# Nanobody mutations against an FMN-binding protein

The target is an FMN-binding protein from Xianfuyuplasma coldseepsis, or possibly one domain of it.

Target sequence: MFITLSQNMKTINAITIPEVDITSWEDTVVQGEYYYKDQIGATVEVTITDGTITDIRFIEHLYGLGGKAEVIIDDIIAQQTLQVDDVAGATTSSHVIKLAILNALEEE

Starting nanobody binder (numbered sequentially, like the target): EVKLVESGGGLVQPGGSLRLSCAASGSIFSFQLMGWYRQTPGKQRDLVADILLSGDPNYGDSVKGRFTISRDNTKNTVYLQMNSLKPEDTAVYYCYGVTPVKPDYWGQGTQVTVSS

This is the structural model for those sequences.
Amino acid sequence: MFITLSQNMKTINAITIPEVDITSWEDTVVQGEYYYKDQIGATVEVTITDGTITDIRFIEHLYGLGGKAEVIIDDIIAQQTLQVDDVAGATTSSHVIKLAILNALEEE
Amino acid sequence: EVKLVESGGGLVQPGGSLRLSCAASGSIFSFQLMGWYRQTPGKQRDLVADILLSGDPNYGDSVKGRFTISRDNTKNTVYLQMNSLKPEDTAVYYCYGVTPVKPDYWGQGTQVTVSS
């Protein structure tokens, strides 16, 4: 399967990232992943305490120049939402991280 | 359960036309991308065409100008109009889709055979 990097980025960047309500969740650690065409993706571990995200740990982050997007987890934890600004210059990696977190939260 | 169900495959003469349909069901998330790949025995699946939720299409080089992809978002259905069919278009055609929670939904495939 051949999809150009620019088409993969266009697809990922177009995905609407819904909000998830975890305020009633019991304490847990969940894992999520999102990989598009095995070329860009992430696996994360999300720690939930008292209905809030208290930690997000990267198990894997497959990226070209997008590694700086990993700091987005600080904003997500601080604001308790996936609806934070993407990291400048790393929009696609920012989306993939959010989608991996979403996958962890929708599997609960 | 999320399902992608293809229809419209069959046998057609060179120069003929077919229209494929793929209906998606069972997902609470929109299919941000829907499309078609095709595979011949012993080869990898190749992109035929895909289309974003916005209606923005993308085509493989070998079908550009002959095939048209479209979607009906109210029915969660993607269509592939295949004109000027050639024997090299013979393949199993797989519906493909992407949602926010999973990037690799596949249908079971429908056979298209172009033969004189």
């Amino acid at each position: 399967m051949f999809i150009t990097l620019s088409q993969n980025m266009k697809t990922i960047n177009a995905i609407t990232i819904p909000e998830v309500d975890i305020t009633s969740w019991e304490d847990t650690v969940v894992q999520g992943e999102y990989y598009y065409k095995d070329q860009i993706g992430a696996t994360v571990e999300v720690t939930i305490t008292d209905g809030t995200i208290t930690d997000i740990r990267f198990i894997e982050h497959l990226y070209g120049l997008g590694g700086k997007a990993e700091v987005i987890i600080d904003d997500i934890i601080a604001q308790q939402t996936l609806q934070v600004d993407d990291v400048a210059g790393a929009t696609t990696s920012s989306h993939v991280i959010k989608l991996a977190i979403l996958n962890a939260l929708e599997e609960e | 359960e999320v399902k992608l169900v293809e229809s419209g495959g069959g046998l057609v003469q060179p120069g003929g036309s077919l229209r494929l349909s793929c209906a998606a069901s069972g997902s609470i998330f929109s299919f941000q991308l829907m499309g078609w790949y095709r595979q011949t025995p012993g080869k990898q699946r190749d992109l035929v065409a895909d289309i974003l939720l916005s209606g923005d299409p993308n085509y493989g080089d070998s079908v550009k100008g002959r095939f048209t992809i479209s979607r009906d978002n109210t029915k969660n259905t993607v269509y592939l109009q295949m004109n000027s069919l050639k024997p090299e278009d013979t393949a199993v055609y797989y519906c493909y889709g992407v949602t926010p929670v999973k990037p690799d939904y596949w249908g079971q495939g429908t056979q298209v055979t172009v033969s004189s």

Every structure here is predicted and every binding outcome is inferred from those structures, with nothing measured.

## Trial 1: D56V and P103G

All told, the D56V/P103G variant is predicted to bind much more weakly than the starting design, which remains the running best. In that design, Asp56 in CDR2 forms a salt bridge with target Lys10, and Pro103 in CDR3 rests against target Tyr34, Tyr35 and Tyr36. Valine has no charge to pair with lysine, while glycine gives up proline's ring and loosens the backbone. Either loss could explain why the variant has no reliable bound model.

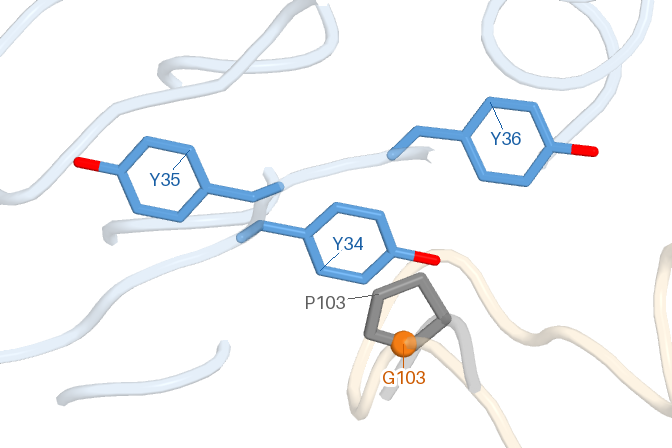
P103G near target Tyr34, Tyr35 and Tyr36, with the variant overlaid on the earlier pose (old side chain gray, new orange, target blue). Dashes in these pictures mark polar contacts in a single prediction; a bond that most other predictions lack is treated as absent in the text.

## Trial 2: T99A and P103R

With T99A and P103R, the binder may well bind far less avidly, according to the prediction, and both are dropped. Binder Thr99 hydrogen-bonds to target Tyr34 through its backbone, which alanine could in principle also do. Arginine, however, puts a long, charged chain where the compact Pro103 meets the target's tyrosine strand. That may be the greater disturbance, but the variant's placement is too uncertain to show it.

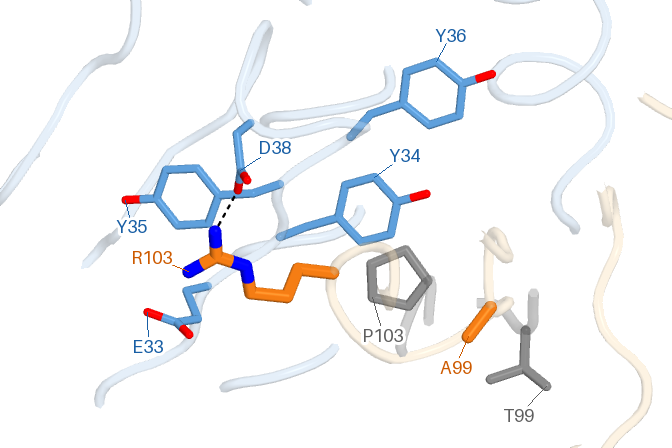
P103R and T99A with target Glu33, Tyr34, Tyr35, Tyr36 and Asp38.

## Trial 3: I28R and P100A

With I28R and P100A, the binder is expected to bind much more tightly, and this variant becomes the running best. In CDR1, Ile28 has no consistent contact with the target. Arg28 forms a salt bridge with target Glu106, hydrogen-bonds to the backbone of Glu107, and uses its own backbone to bond to Glu108. A positive side chain suits this acidic tail.

In CDR3, Pro100 sits against target Ile15, whereas Ala100 only grazes Ile15, Thr16, Pro18, Tyr34, Leu99 and Leu102. Elsewhere, binder Val2 gains contact with target Glu108 and binder Val101 loses contact with Glu106. The arginine's new bonds offer a plausible explanation, though neither mutation is tested alone.

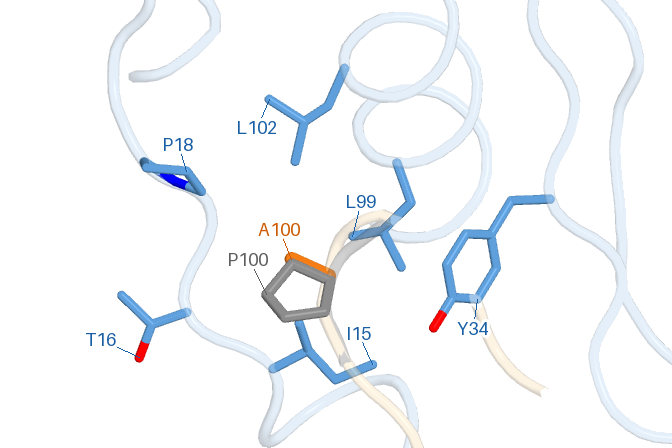
P100A among target Ile15, Thr16, Pro18, Tyr34, Leu99 and Leu102.

## Trial 4: L52P and K102E

Together, L52P and K102E are predicted to strongly disfavor binding, so the running best stands. Binder Leu52 lightly touches the target helix at Lys10, Thr11 and Ala14, and binder Lys102 just reaches target Tyr34. Such faint contacts do not explain the loss of a dependable pose. Proline may distort CDR2, and glutamate may be unwelcome near an acidic target.

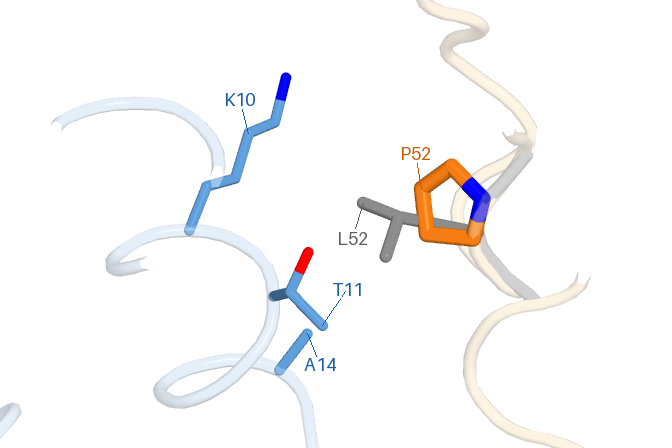
L52P by target Lys10, Thr11 and Ala14, with the variant overlaid on the earlier pose.

## Trial 5: S27P and V98F

If S27P and V98F are applied, predicted binding falls sharply, and neither is kept. Binder Ser27 hydrogen-bonds to target Glu108, while binder Val98 only brushes target Ile15, Tyr34 and Tyr36. The model cannot place the variant with confidence. Proline may constrain CDR1 just before Arg28, and phenylalanine, although suitably hydrophobic, may be too broad and rigid for the space at 98.

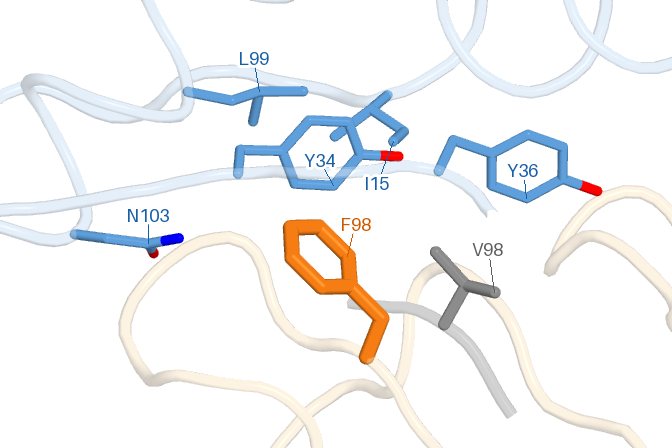
V98F with target Ile15, Tyr34, Tyr36, Leu99 and Asn103.

## Trial 6: A100M and K102H

Overall, the A100M/K102H variant is computed to bind much more weakly and is set aside. Binder Ala100 is loosely surrounded by target residues, including Ile15, Pro18 and Leu102, so methionine may be too long to fit. Histidine at binder position 102 also removes most of the positive charge beside target Tyr34. No trustworthy complex emerges to separate these possibilities.

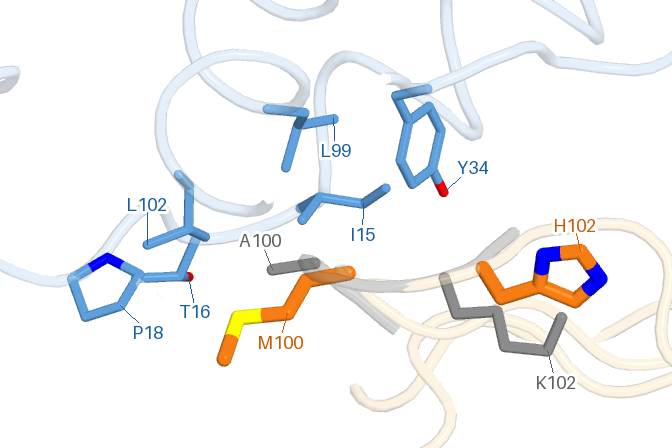
A100M and K102H with target Ile15, Thr16, Pro18, Tyr34, Leu99 and Leu102.

## Trial 7: F29H and P103L

With F29H and P103L, the prediction is for far less avid binding, and the running best is unchanged. Binder Phe29 lies against target Pro18, Glu106 and Glu108, and binder Pro103 against Tyr34 and Tyr35. Histidine offers a smaller, more polar ring, while leucine stays hydrophobic but lacks proline's shape and backbone restraint. Both patches may suffer, and the variant finds no clear docking position.

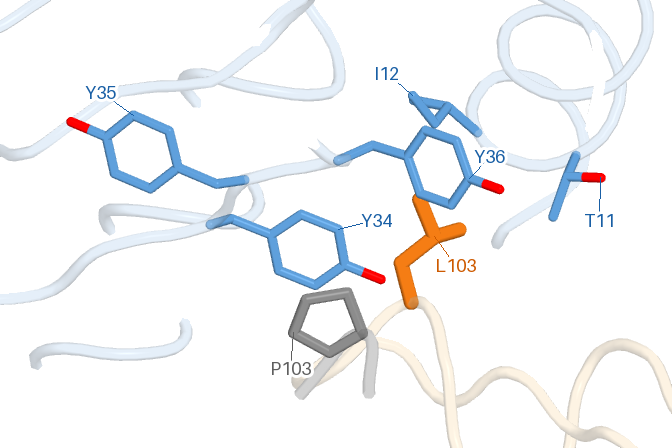
P103L with target Thr11, Ile12, Tyr34, Tyr35 and Tyr36.

## Trial 8: G26D and K102F

With G26D and K102F, the binder is expected to bind much less tightly, and both are discarded. Binder Gly26 skims target Glu108, so aspartate there could bring like charges together. Phenylalanine replaces the flexible, positive binder Lys102 with a neutral ring near target Tyr34. Both shift the binder's charge in the negative direction, which may contribute to the lack of a convincing bound model.

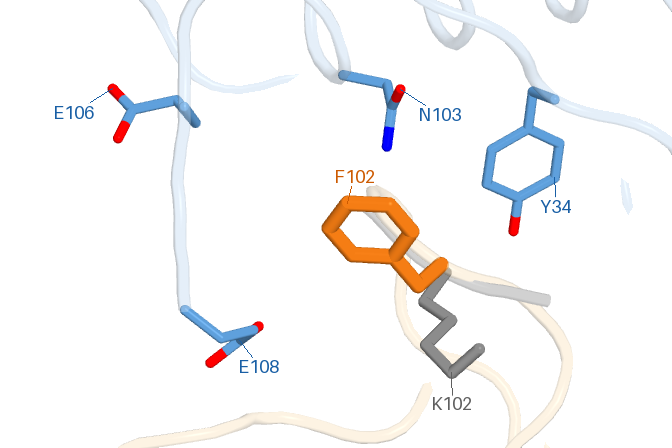
K102F near target Tyr34, Asn103, Glu106 and Glu108, with the variant overlaid on the earlier pose.

## Trial 9: S27K and P103F

S27K and P103F, taken together, heavily disfavor binding in the prediction and are not carried forward. Lysine might seem a natural replacement for binder Ser27, which bonds to the negative target Glu108, but the pose is too uncertain to show a salt bridge. Phenylalanine is much larger than binder Pro103 and may crowd target Tyr34 and Tyr35, masking any benefit from the lysine.

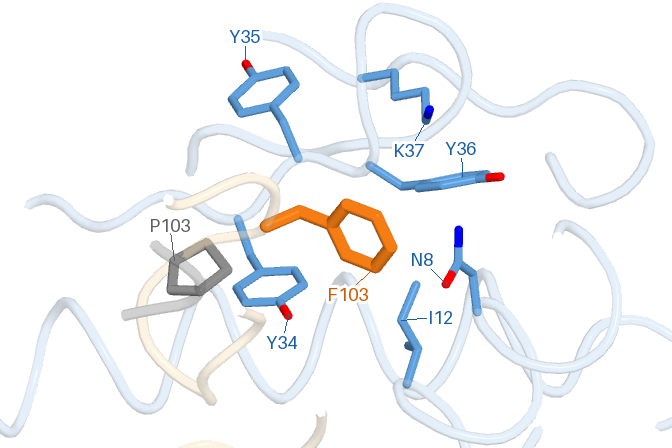
P103F with target Asn8, Ile12, Tyr34, Tyr35, Tyr36 and Lys37.

## Trial 10: L33Q and V101W

If L33Q and V101W are introduced, computed binding drops steeply, so the running best holds. Binder Leu33 rests on target Thr11, a contact that polar glutamine may suit less well. Binder Val101 nestles against target Leu102 and Glu108, with its backbone bonded to Asn103. Tryptophan's bulk could push that backbone out of reach, although there is no reliable complex to confirm this.

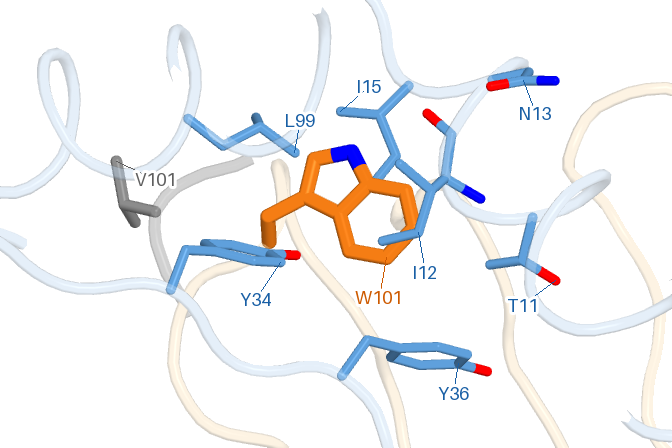
V101W with target Thr11, Ile12, Asn13, Ile15, Tyr34, Tyr36 and Leu99, the variant overlaid on the earlier pose.

## Trial 11: L33Y and V98L

On balance, the L33Y/V98L variant is predicted to bind more weakly and is not adopted. Binder Tyr33 still meets target Thr11, and binder Leu98 packs against target Ile15 and Tyr36, which valine only brushes. Binder Gln32 gains packing and a hydrogen bond with target Thr16, and binder Thr99 gains a bond to Glu108.

Against that, binder Arg28 loses its backbone bond to Glu108, and binder Val101 loses contact with the same residue. The tyrosine may shift how the binder sits, but these mixed changes do not clearly explain the decline.

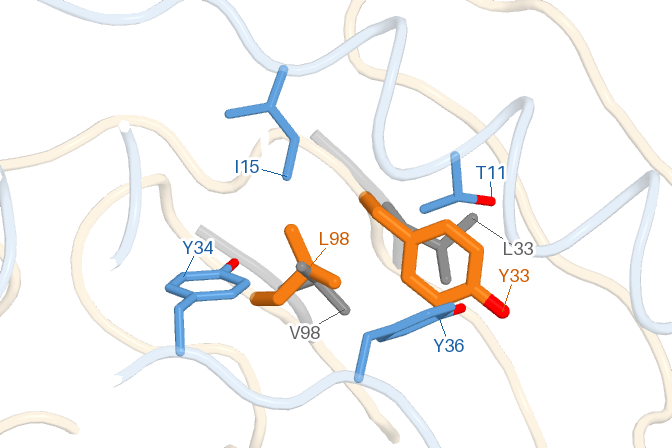
V98L and L33Y with target Thr11, Ile15, Tyr34 and Tyr36.

## Trial 12: D56S and P103D

With D56S and P103D, the binder may well bind far less avidly, going by the model, and the pair is dropped. Serine is polar but cannot reproduce the salt bridge from binder Asp56 to target Lys10. Aspartate at 103 puts a charge against target Tyr34 and Tyr35, where shedding its water would probably be costly. As in trial 1, changing both sites leaves no well-defined pose.

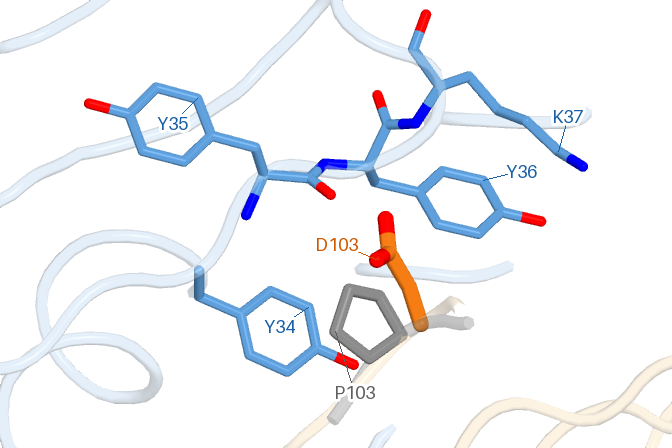
P103D by target Tyr34, Tyr35, Tyr36 and Lys37, with the variant overlaid on the earlier pose.

## Trial 13: S27E and A100R

With S27E and A100R, the binder is expected to bind much less tightly, leaving the running best in place. Glutamate replaces the hydrogen bond from binder Ser27 to target Glu108 with likely repulsion. Arginine brings bulk and charge to the largely hydrophobic surroundings of binder Ala100. The variant cannot be docked reliably, which, as with methionine in trial 6, is consistent with limited room at 100.

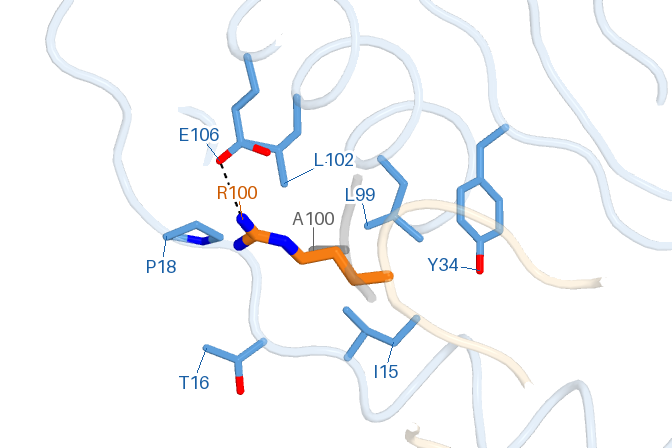
A100R with target Ile15, Thr16, Pro18, Tyr34, Leu99, Leu102 and Glu106.

## Trial 14: V101L and P103S

In combination, V101L and P103S are predicted to disfavor binding, and neither is retained. Binder Leu101 keeps the backbone bond to target Asn103 but loses valine's contact with Leu102, lying against Asn103, Glu107 and Glu108 instead. Binder Ser103 touches target Tyr34 and Tyr36 and hydrogen-bonds to the backbone of Tyr35. A small polar residue can therefore fit at 103, but its new bond apparently does not offset the lost hydrophobic packing or proline's rigidity.

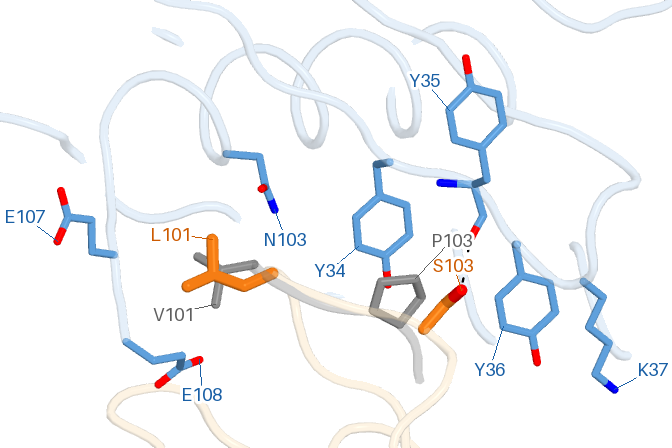
V101L and P103S with target Tyr34, Tyr35, Tyr36, Lys37, Asn103, Glu107 and Glu108.

## Trial 15: S27H and V98L

If S27H and V98L are applied, predicted binding goes up, and this variant becomes the running best. Binder His27 only grazes target Glu108, giving up serine's hydrogen bond, and binder Tyr105 also loses its bond to Glu108. Binder Leu98 reaches further than valine to pack against target Ile15 and Tyr36. Binder Gln32 gains a bond to the backbone of target Thr16, and binder Val101 regains contact with Glu106.

The Leu98 packing and Gln32 bond also appear in trial 11, which suggests that leucine fills this space usefully and that L33Y is the liability there. V98L is never tested alone, however, so His27 may share the credit.

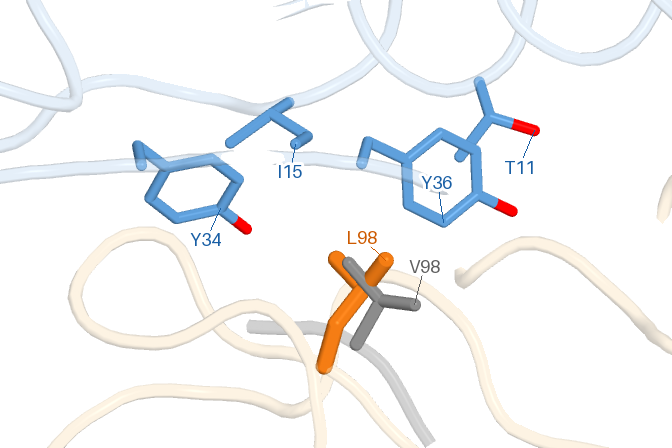
V98L with target Thr11, Ile15, Tyr34 and Tyr36.

## Trial 16: Y96I and Y105R

All told, the Y96I/Y105R variant is modelled as binding much more weakly and is not kept. Binder Tyr96 makes only glancing contact with target Tyr36 and Lys37, as does binder Tyr105 with Glu108. These contacts do not account for the loss of a credible pose, especially as arginine could complement glutamate. The two rings may instead support CDR3 from its base.

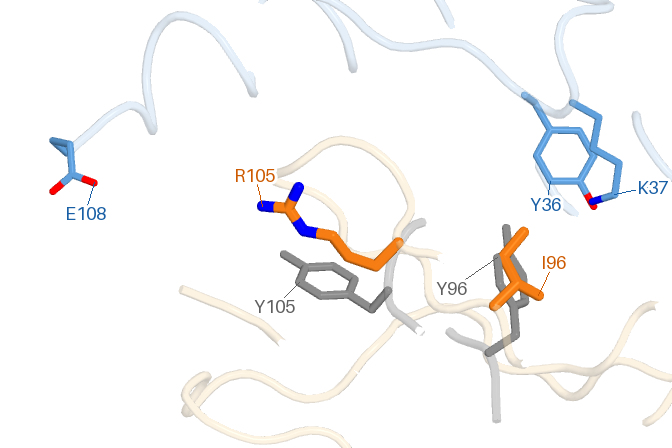
Y96I and Y105R with target Tyr36, Lys37 and Glu108.

## Trial 17: F29Y and V101Y

With F29Y and V101Y, the model suggests less avid binding, so the running best stays. Binder Phe29 packs against target Pro18, Glu106 and Glu108 and bonds to Glu108 through its backbone, whereas Tyr29 retains only a faint touch on Glu106. Binder Tyr101 keeps target Leu102, Glu106 and the Asn103 bond, but trades Glu108 for Pro18. Binder Pro103 also loses target Tyr35. The larger residue at 101 may be taking the place of the ring at 29.

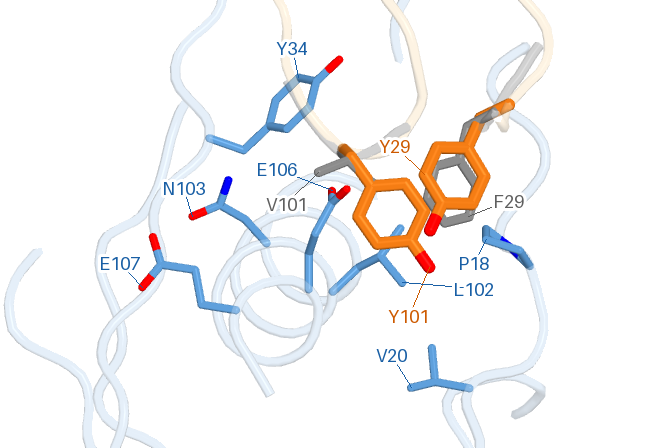
V101Y and F29Y with target Pro18, Val20, Tyr34, Leu102, Asn103, Glu106 and Glu107.

## Trial 18: F29H and K102E

With F29H and K102E, the binder is expected to bind much less tightly, and both are dropped. Histidine may cover target Pro18 less well than binder Phe29, while glutamate reverses the charge of binder Lys102 beside target Tyr34. Once again no stable placement is predicted. Each mutation also appears in an earlier, much weaker variant, but always with a partner, so their shares remain unknown.

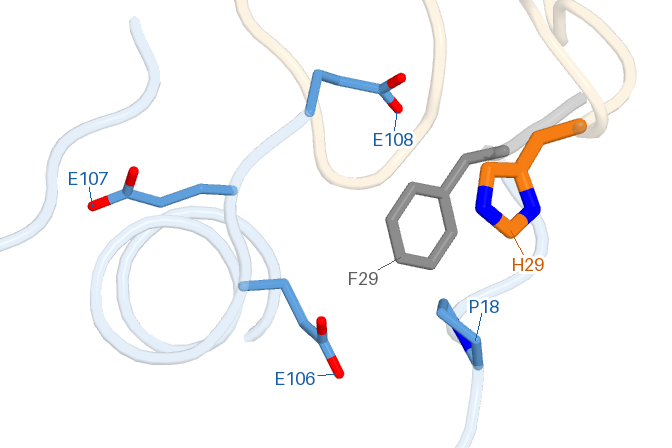
F29H near target Pro18, Glu106, Glu107 and Glu108, with the variant overlaid on the earlier pose.

## The resulting design

The best design overall comes from trial 15 and carries S27H, I28R, V98L and P100A. Its interface is modelled with confidence, and it is predicted to bind much more strongly than the starting nanobody.

Final sequence: EVKLVESGGGLVQPGGSLRLSCAASGHRFSFQLMGWYRQTPGKQRDLVADILLSGDPNYGDSVKGRFTISRDNTKNTVYLQMNSLKPEDTAVYYCYGLTAVKPDYWGQGTQVTVSS

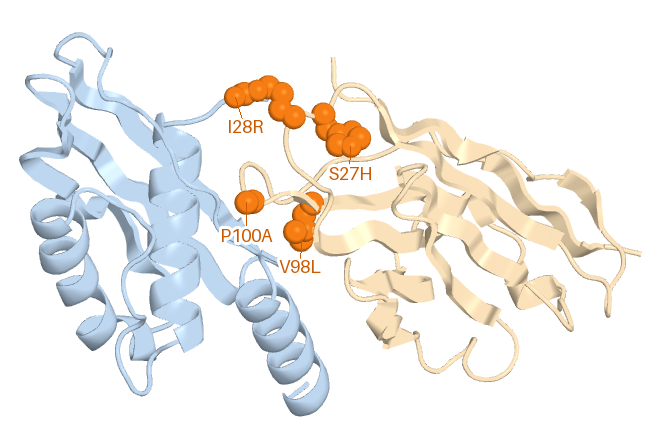
The whole final complex, with the target pale blue, the binder pale orange and side chains that differ from the start as orange spheres.

## What the target wants from a binder

At the target's acidic tail, Glu106 to Glu108, the predictions favor a positive residue at binder position 28 and the nonpolar Phe29 beside it, reaching target Pro18. In CDR3 they favor closely fitted hydrophobic residues: Leu98 against target Ile15 and Tyr36, a small Ala100, Val101 against Leu102, and Pro103 on Tyr34 and Tyr35. Backbone bonds from binder Thr99 to target Tyr34 and from binder Val101 to target Asn103 accompany this packing.

Along the target's first helix, the favored design pairs binder Asp56 with Lys10, sets Leu33 and Leu52 against Thr11, and rests Asn58 on Gln7. Binder Gln32 hydrogen-bonds to target Thr16, and binder Tyr37 to target Lys37.

The predictions discourage acidic residues at binder positions 26 and 27, proline at 27 or 52, an aromatic ring at 98, and larger side chains at 100 and 101. They also favor leaving Phe29, Leu33, Asp56, Tyr96, Lys102, Pro103 and Tyr105 alone. Since every mutation is tested as part of a pair, each of these single-position preferences is an inference.